# Reshaping a minibinder against cysteine dioxygenase

A loop aspartate, set between a proline and a second aspartate, is the landmark of this site on cysteine dioxygenase from Thermoleophilia. Around it lie another acidic loop, a leucine-bearing loop and strands that mix hydrophobic residues with arginines. Every structure and binding effect described here is computed, not measured.

Target sequence: MIDPLALARELAAEPGVWRAHVHHDPEQRTFELLRDDDEVTAWVICWMDDHDTGFHDHDVPSGAVAVVQGHVVEERLRLNGTPSERVAGPGDTFGFGPDDIHRVRHAGGPPAVTIHVYSPPLRRQGAYLVEPDGTLRRFVLSETEELRPLST

Starting minibinder, 66 residues: MKTEDEKFVERIVEIGIALLDDPDNPELRAEQAQLFAEATEEQWDQVRAQKLEFLRKNGLGDEYVR

Co-folded model of the target and the binder:
Amino acid sequence: MIDPLALARELAAEPGVWRAHVHHDPEQRTFELLRDDDEVTAWVICWMDDHDTGFHDHDVPSGAVAVVQGHVVEERLRLNGTPSERVAGPGDTFGFGPDDIHRVRHAGGPPAVTIHVYSPPLRRQGAYLVEPDGTLRRFVLSETEELRPLST
Amino acid sequence: MKTEDEKFVERIVEIGIALLDDPDNPELRAEQAQLFAEATEEQWDQVRAQKLEFLRKNGLGDEYVR
Repeated sequence: MIDPLALARELAAEPGVWRAHVHHDPEQRTFELLRDDDEVTAWVICWMDDHDTGFHDHDVPSGAVAVVQGHVVEERLRLNGTPSERVAGPGDTFGFGPDDIHRVRHAGGPPAVTIHVYSPPLRRQGAYLVEPDGTLRRFVLSETEELRPLST
Repeated sequence: MKTEDEKFVERIVEIGIALLDDPDNPELRAEQAQLFAEATEEQWDQVRAQKLEFLRKNGLGDEYVR
């Protein structure tokens, strides 16, 4: 089994692997496939301004994010109160399990670049929203659909 | 009486809920990894459904959109 944290750190440490995939678009996050084989999928994701995934999970895989430029905020659900937050910058890596629900957003300031690794390969994601009647729903999205904060 | 399948799914859900406020618990993370490696797609569907129902019952939906 591939360790997503270790691989994300390895890929991040080699700019020649990811630098050609960096491009920014003010309208949405960009994401370019870095690797897709029987063991992993990996992406380069570029963030600016108010880019934000909304709360989501990754269905089957475990995963990791390594920050190579700029800063992002990861939010995690808690039972008692508001989601916890951590800020991650260049050289930082954070991981998550299959059942974890989190949100990642640009932390402001200079644009950010992150490397995302999933094992087994990412094929589906769950995006979360609350409908007008207060009902929490989970929508299945493919690995190529844009994650955003959802609204009804 | 709960089946072995139902017990398996319930344990995964219990671990996920416990990790919400104790996310770095090494024993729970190790058990989670073992159980998820064994889970079928149908068991995953049940885990997702049961966890979503727990979140609804505990009002956590407001935390996701506010």

That aspartate is the target's D99, and it meets binder F36 and K51. The binder's helix 1 lies against target L79, helix 2 passes target P98 and D100, and helix 3 and the tail reach target Y128, V130 and L136. Each mutant is built on the best design so far and compared with it.

## K51Y/G61L/V65I

Binder K51, on helix 3, forms a salt bridge with target D99 and hydrogen-bonds to its backbone. In the tail, G61 grazes target V130 and L136, and V65 rests on V130. The mutant is predicted to bind far worse and is dropped. It has no reliable docked position; losing the lysine's bonds is one possible cause.

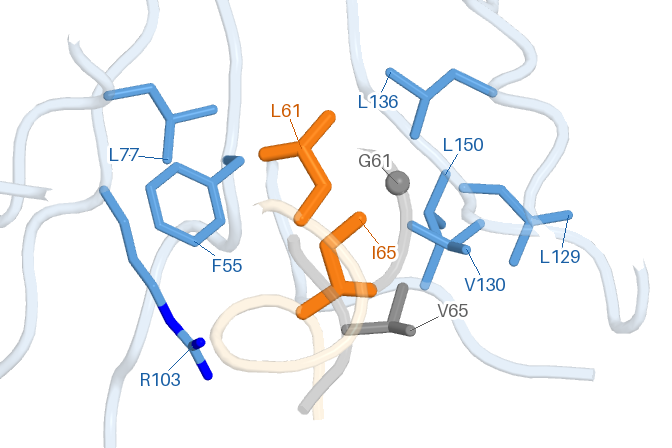
V65I and G61L, with old side chains gray, new ones orange and target residues, including V130 and L136, blue. In every panel, a dashed line is a polar contact in that particular model; a bond that most other predictions lack is treated as absent in the text.

## R29M/Q32H/E41Y

On helix 2, R29 pairs with target D100 and Q32 brushes target D99, while E41 on helix 3 just reaches target R124. Predicted affinity is far lower, so the start stands. No dependable complex emerges, though methionine clearly cannot keep the salt bridge.

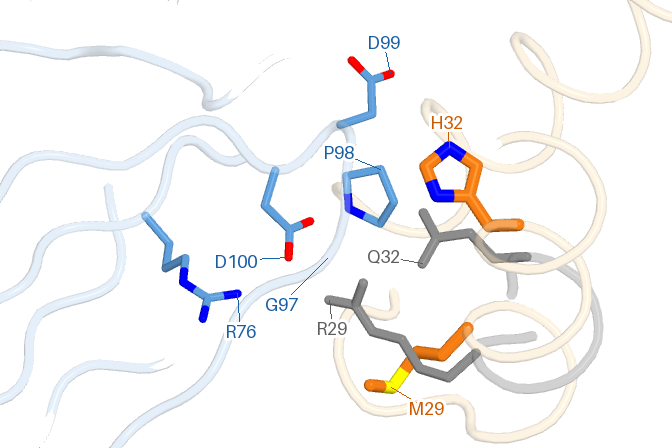
R29M and Q32H with target R76, D99 and D100.

## R48A/L52F/Y64V

On helix 3, R48 bridges to target D59, and L52 covers target Y128 and L136. The tail's Y64 lies among target F55, L77, I101 and L136. The modelled interface deteriorates sharply, and nothing is kept. With the binder's placement uncertain, contacts cannot identify the culprit.

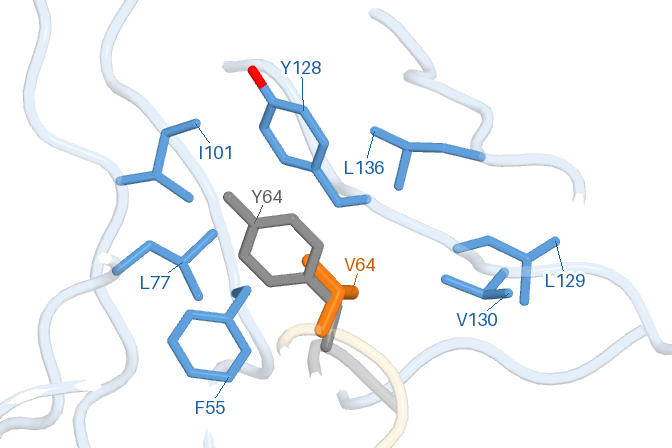
Y64V with target F55, L77, I101 and L136.

## R48F/V65I

Besides pairing with target D59, binder R48 sits near the like charges of target R124 and R138. V65 touches target V130. This mutant is predicted to bind better and becomes the best design so far.

F48 lies against target D57, D59, D99 and R138, and binder D45 gains a salt bridge to target R124. I65 spreads over target F55, L77, Y128, V130 and L136, partly replacing binder Y64. The neutral ring probably fills its charged recess without repelling the arginines, while isoleucine buries more hydrophobic surface.

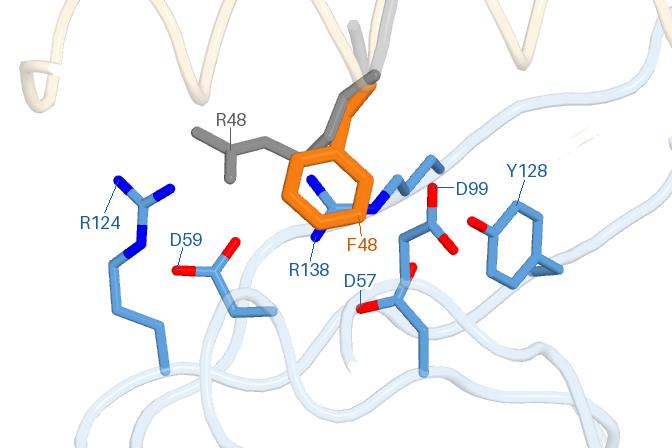
R48F with target D57, D59, D99 and R138.

## L20W/V47Y

L20, on helix 1, nestles against target L77, R78 and L79; V47, on helix 3, skims target D99. Predicted affinity is far lower, and both substitutions are discarded. The complex cannot be modelled reliably, perhaps because tryptophan is too large for that close fit.

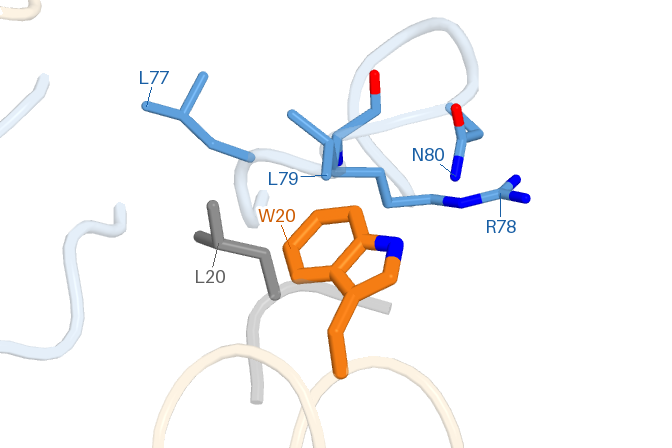
L20W laid onto the earlier design's pose, with target L77, R78, L79 and N80.

## W44R/L52Q/Y64T

W44, on helix 3, leans on target V60. Binder L52 contacts target Y128 and L136 through R138, and Y64 now rests on target T82 and P83. The modelled interface improves, and all three substitutions carry forward.

R44 keeps the V60 contact and adds a salt bridge to target D59, despite target R124 nearby. Q52 hydrogen-bonds to the backbone of target R138, while T64 makes only glancing contact. Giving D59 a positive partner again may outweigh the loss of backbone bonds to target L79 and L136.

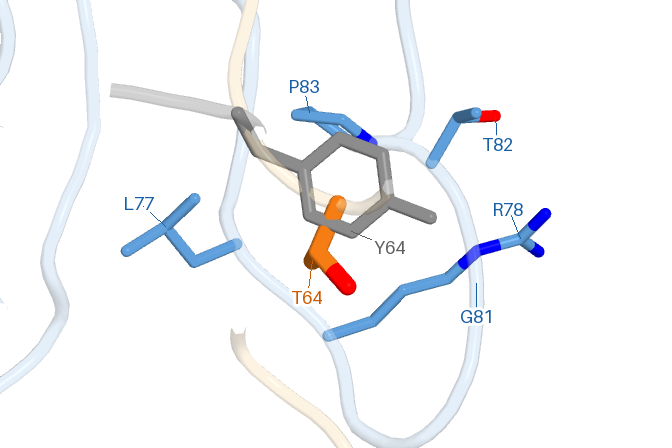
Y64T with target R78, G81, T82 and P83.

## R29Q/A33E

On helix 2, R29 holds target D100, close to target R76, and A33 grazes target S62. The mutant is predicted to bind far worse and is set aside. Q29 finds no lasting partner, and E33 gains nothing. Removing a positive charge and adding a negative one likely suits this acidic loop poorly.

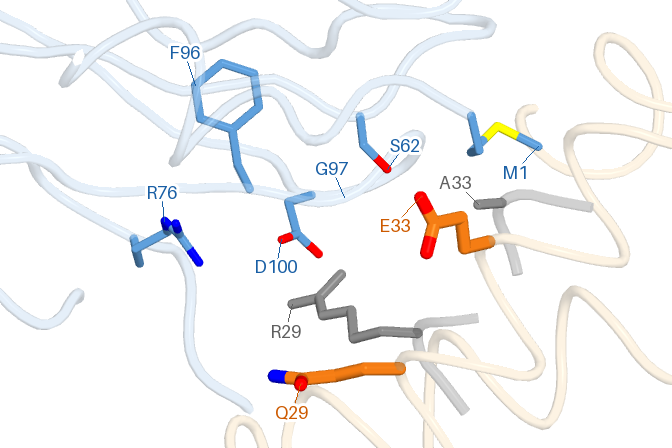
R29Q and A33E with target S62, R76 and D100.

## F48R/T64Y

Binder F48 sits between the target's aspartates and R138, and T64 skims the loop around target T82. With both starting residues restored, predicted affinity is lower, so F48 and T64 stay.

R48 bridges to target D57 and D59 but crowds the charge of R138, and the pair between binder D45 and target R124 breaks. Y64 gains contacts, including target F55, which binder I65 loses. Repulsion and competition between binder residues may cost more than the new contacts return.

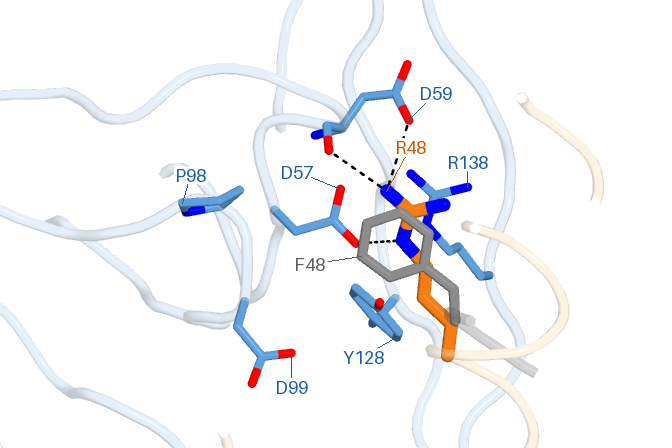
F48R with target D57, D59 and R138.

## P23Q/A37I

P23, in the loop after helix 1, has no stable partner, and A37 on helix 2 just reaches target V60. Predicted affinity is higher, and both substitutions are kept. Q23 meets target R76, and I37 covers target M1 and P120. The longer side chains seem to extend the interface without disturbing it.

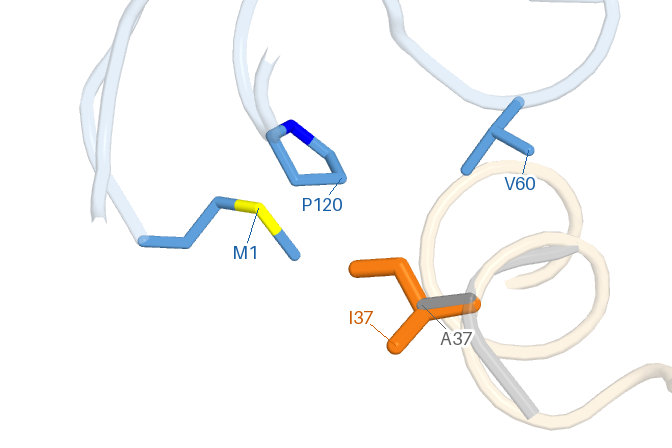
A37I with target M1, V60 and P120.

## Q32H/I65E

Binder Q32 touches target P98 and hydrogen-bonds to D99; I65 covers target F55, L77, V130 and L136. The modelled interface deteriorates, and the mutant is dropped. H32 keeps a bond to D99, but E65 leaves the surface. A carboxylate facing a hydrophobic patch is the likelier problem.

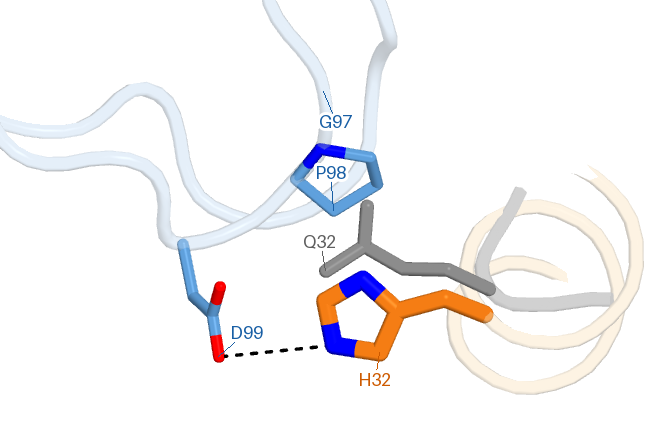
Q32H with target G97, P98 and D99.

## F48K/L55F

Binder F48 occupies its charged recess, and L55, further along helix 3, brushes target L79, I101 and L136. This pair is predicted to bind worse and is not kept.

K48 forms salt bridges with target D57 and D99, and the new phenylalanine touches target L136. However, binder Q32 loses its bond to D99, and the lysine sits near target R138. As with arginine, burying a positive charge here may cost more than its pairings repay.

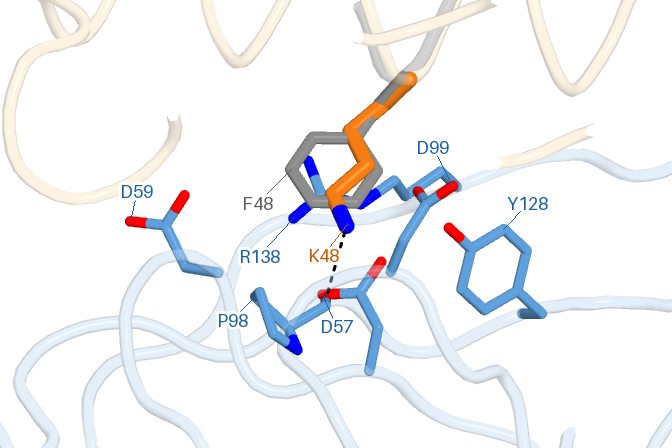
F48K with target D57, P98, D99 and R138.

## Q52L/L60I/D62Q

Binder Q52 touches target Y128 and bonds to the R138 backbone. In the tail, L60 rests on target L79 and D62 grazes target G134. The mutant is predicted to bind better and takes over as the best design so far.

L52 lies across target Y128, L136 and R137, I60 reaches target L77 as well as L79, and Q62 hydrogen-bonds to the G134 backbone. Binder L20 also gains a main-chain hydrogen bond with L79. Fuller burial of the target's leucines, with these bonds, plausibly explains the gain.

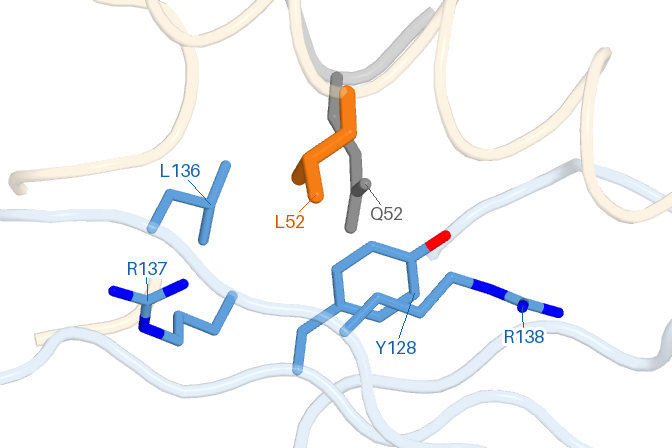
Q52L with target Y128, L136, R137 and R138.

## G16S/K51S/L55W

G16, on helix 1, lies at the edge of target D99, which binder K51 grips. L55 touches target L77 and L136. Predicted affinity is lower, and none of the three is retained.

S16 hydrogen-bonds to D99 and W55 makes broad contact, but S51 nearly lets go of the aspartate, and binder L20 loses its main-chain bond. The added surface apparently does not replace those specific interactions.

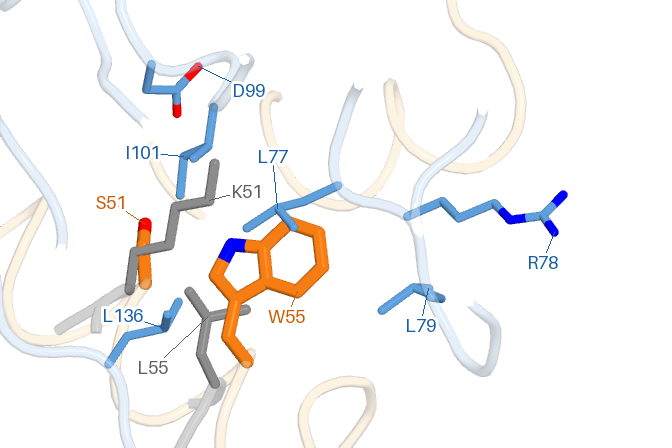
L55W and K51S with target L77, L79, D99 and L136.

## L20G/Q34R/L55I

Binder L20 holds target R78 and L79, Q34 on helix 2 skims target M1, and L55 contacts target L77 and L136. The modelled interface deteriorates severely, so the mutant is discarded. G20 hardly reaches the loop, R34 finds no partner, and I55 shifts from target L77 to L79. Removing the leucine at 20 is a likely cause.

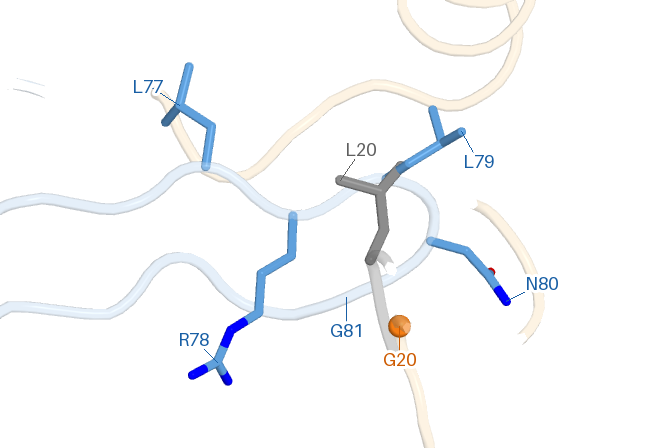
L20G with target R78, L79, N80 and G81.

## F48H/I60L/T64Y

Binder F48 contacts the three aspartates and R138 of the target, and I60 spans target L77 and L79. T64 now touches target F55, L77 and P83 and bonds to the G81 backbone. The combination is predicted to bind worse and is dropped.

H48 hydrogen-bonds to target D59 and R138 but leaves D57 and D99. L60 loses L77, and Y64 rests only on target T82 and P83. A looser fit at any of these positions could be responsible.

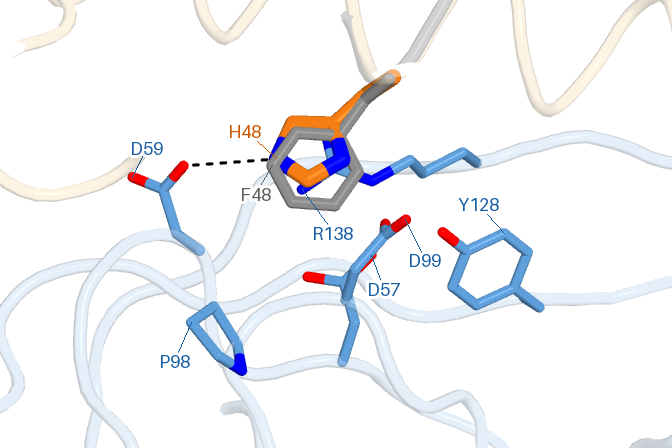
F48H with target D57, D59, D99 and R138.

## F48Y/F54Y/I65L

On helix 3, F48 fills its recess and F54 leans on target L79. Binder I65 covers target F55, Y128, L129, V130 and L136. Predicted affinity is lower, leaving the best design so far unchanged.

Y48 bonds to target D59 but gives up D57 and D99, Y54 only grazes L79, and L65 retains just F55 and Y128. Even conservative substitutions seem to spoil the shape match.

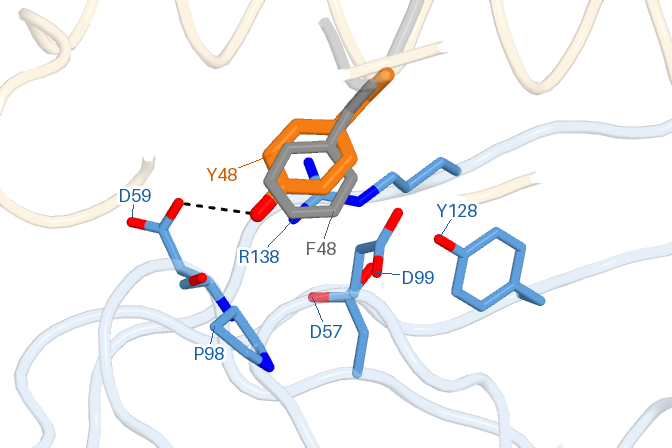
F48Y with target D57, D59, D99 and R138.

## F48Y/I60L/Q62G

Binder F48 again starts among the target's aspartates, with I60 on target L77 and L79 and Q62 bonded to target G134. This mutant is predicted to bind far worse and is rejected.

Y48 and L60 shed the same contacts as before, and G62 loses the hydrogen bond. Glycine may also loosen the tail, though the contacts alone do not explain the size of the drop.

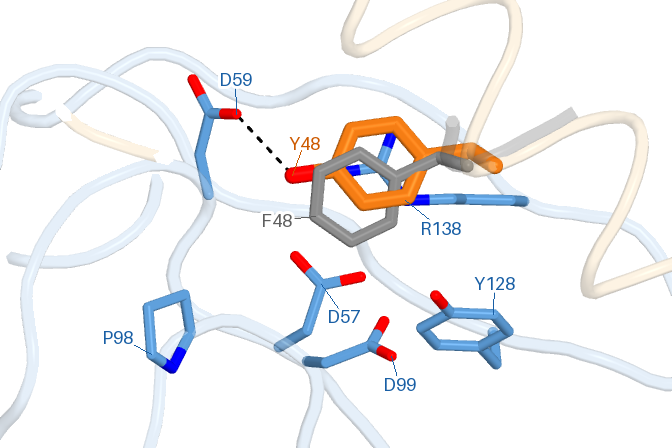
F48Y with target D59, P98, Y128 and R138.

## R29M/Q32K/R56I

Binder R29 pairs with target D100, Q32 bonds to target D99, and R56 on helix 3 bonds to the backbone of target L136. The modelled interface deteriorates, and the substitutions are not kept.

K32 bridges to both D99 and D100, but M29 disengages, I56 touches L136 without the bond, and binder R44 loses target D59. The lysine probably compensates only in part.

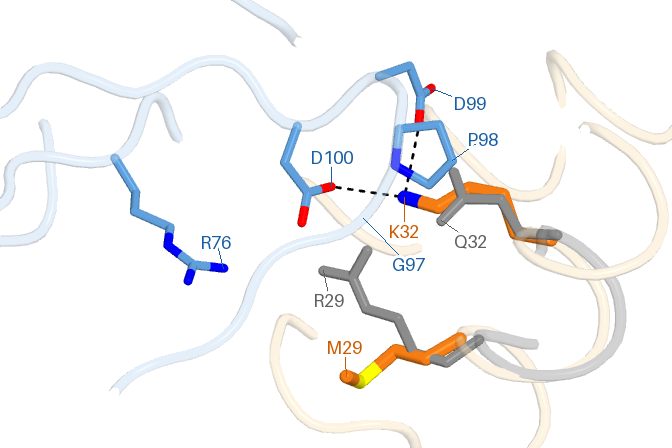
Q32K and R29M with target R76, P98, D99 and D100.

## The final design and what the target wants

The overall best carries P23Q/A37I/W44R/R48F/L60I/D62Q/Y64T/V65I, with position 52 back at leucine. It is predicted to bind far better than the start, and its interface is modelled with confidence.

Final sequence: MKTEDEKFVERIVEIGIALLDDQDNPELRAEQAQLFIEATEEQRDQVFAQKLEFLRKNGIGQETIR

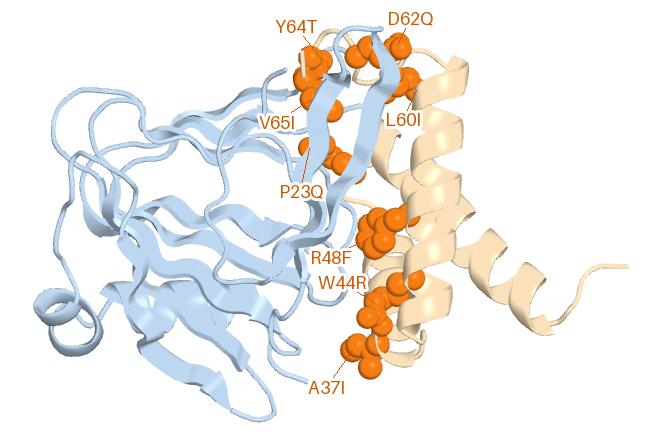
The final complex, with the target pale blue, the binder pale orange and side chains that differ from the start as orange spheres.

Every mutant combines substitutions, so preferences at single positions are inferences. The predictions favor positive binder residues facing the acidic loops: R29 for target D100, R44 for target D59 and K51 for target D99, supported by Q32 and F36. Binder E41 and D45 answer target R124. At binder position 48, between the target's aspartates and R138, they favor a neutral, nonpolar ring; mutants with arginine, lysine, histidine or tyrosine there are all predicted to bind worse, despite their polar bonds.

Elsewhere they favor closely fitted hydrophobic side chains: binder L20, F54 and I60 around target L79, binder L52 and L55 on target L136, binder I65 on the patch around target F55 and V130, and binder I37 by target P120. In the tail, T64 and Q62 suit the target's exposed backbone.

The predictions disfavor removing the binder's charges at 29 or 51, placing glycine or tryptophan at 20, adding aromatic bulk at 55 and putting an acid at 65. Here a new contact tends to help only when it is worth more than the interactions it displaces.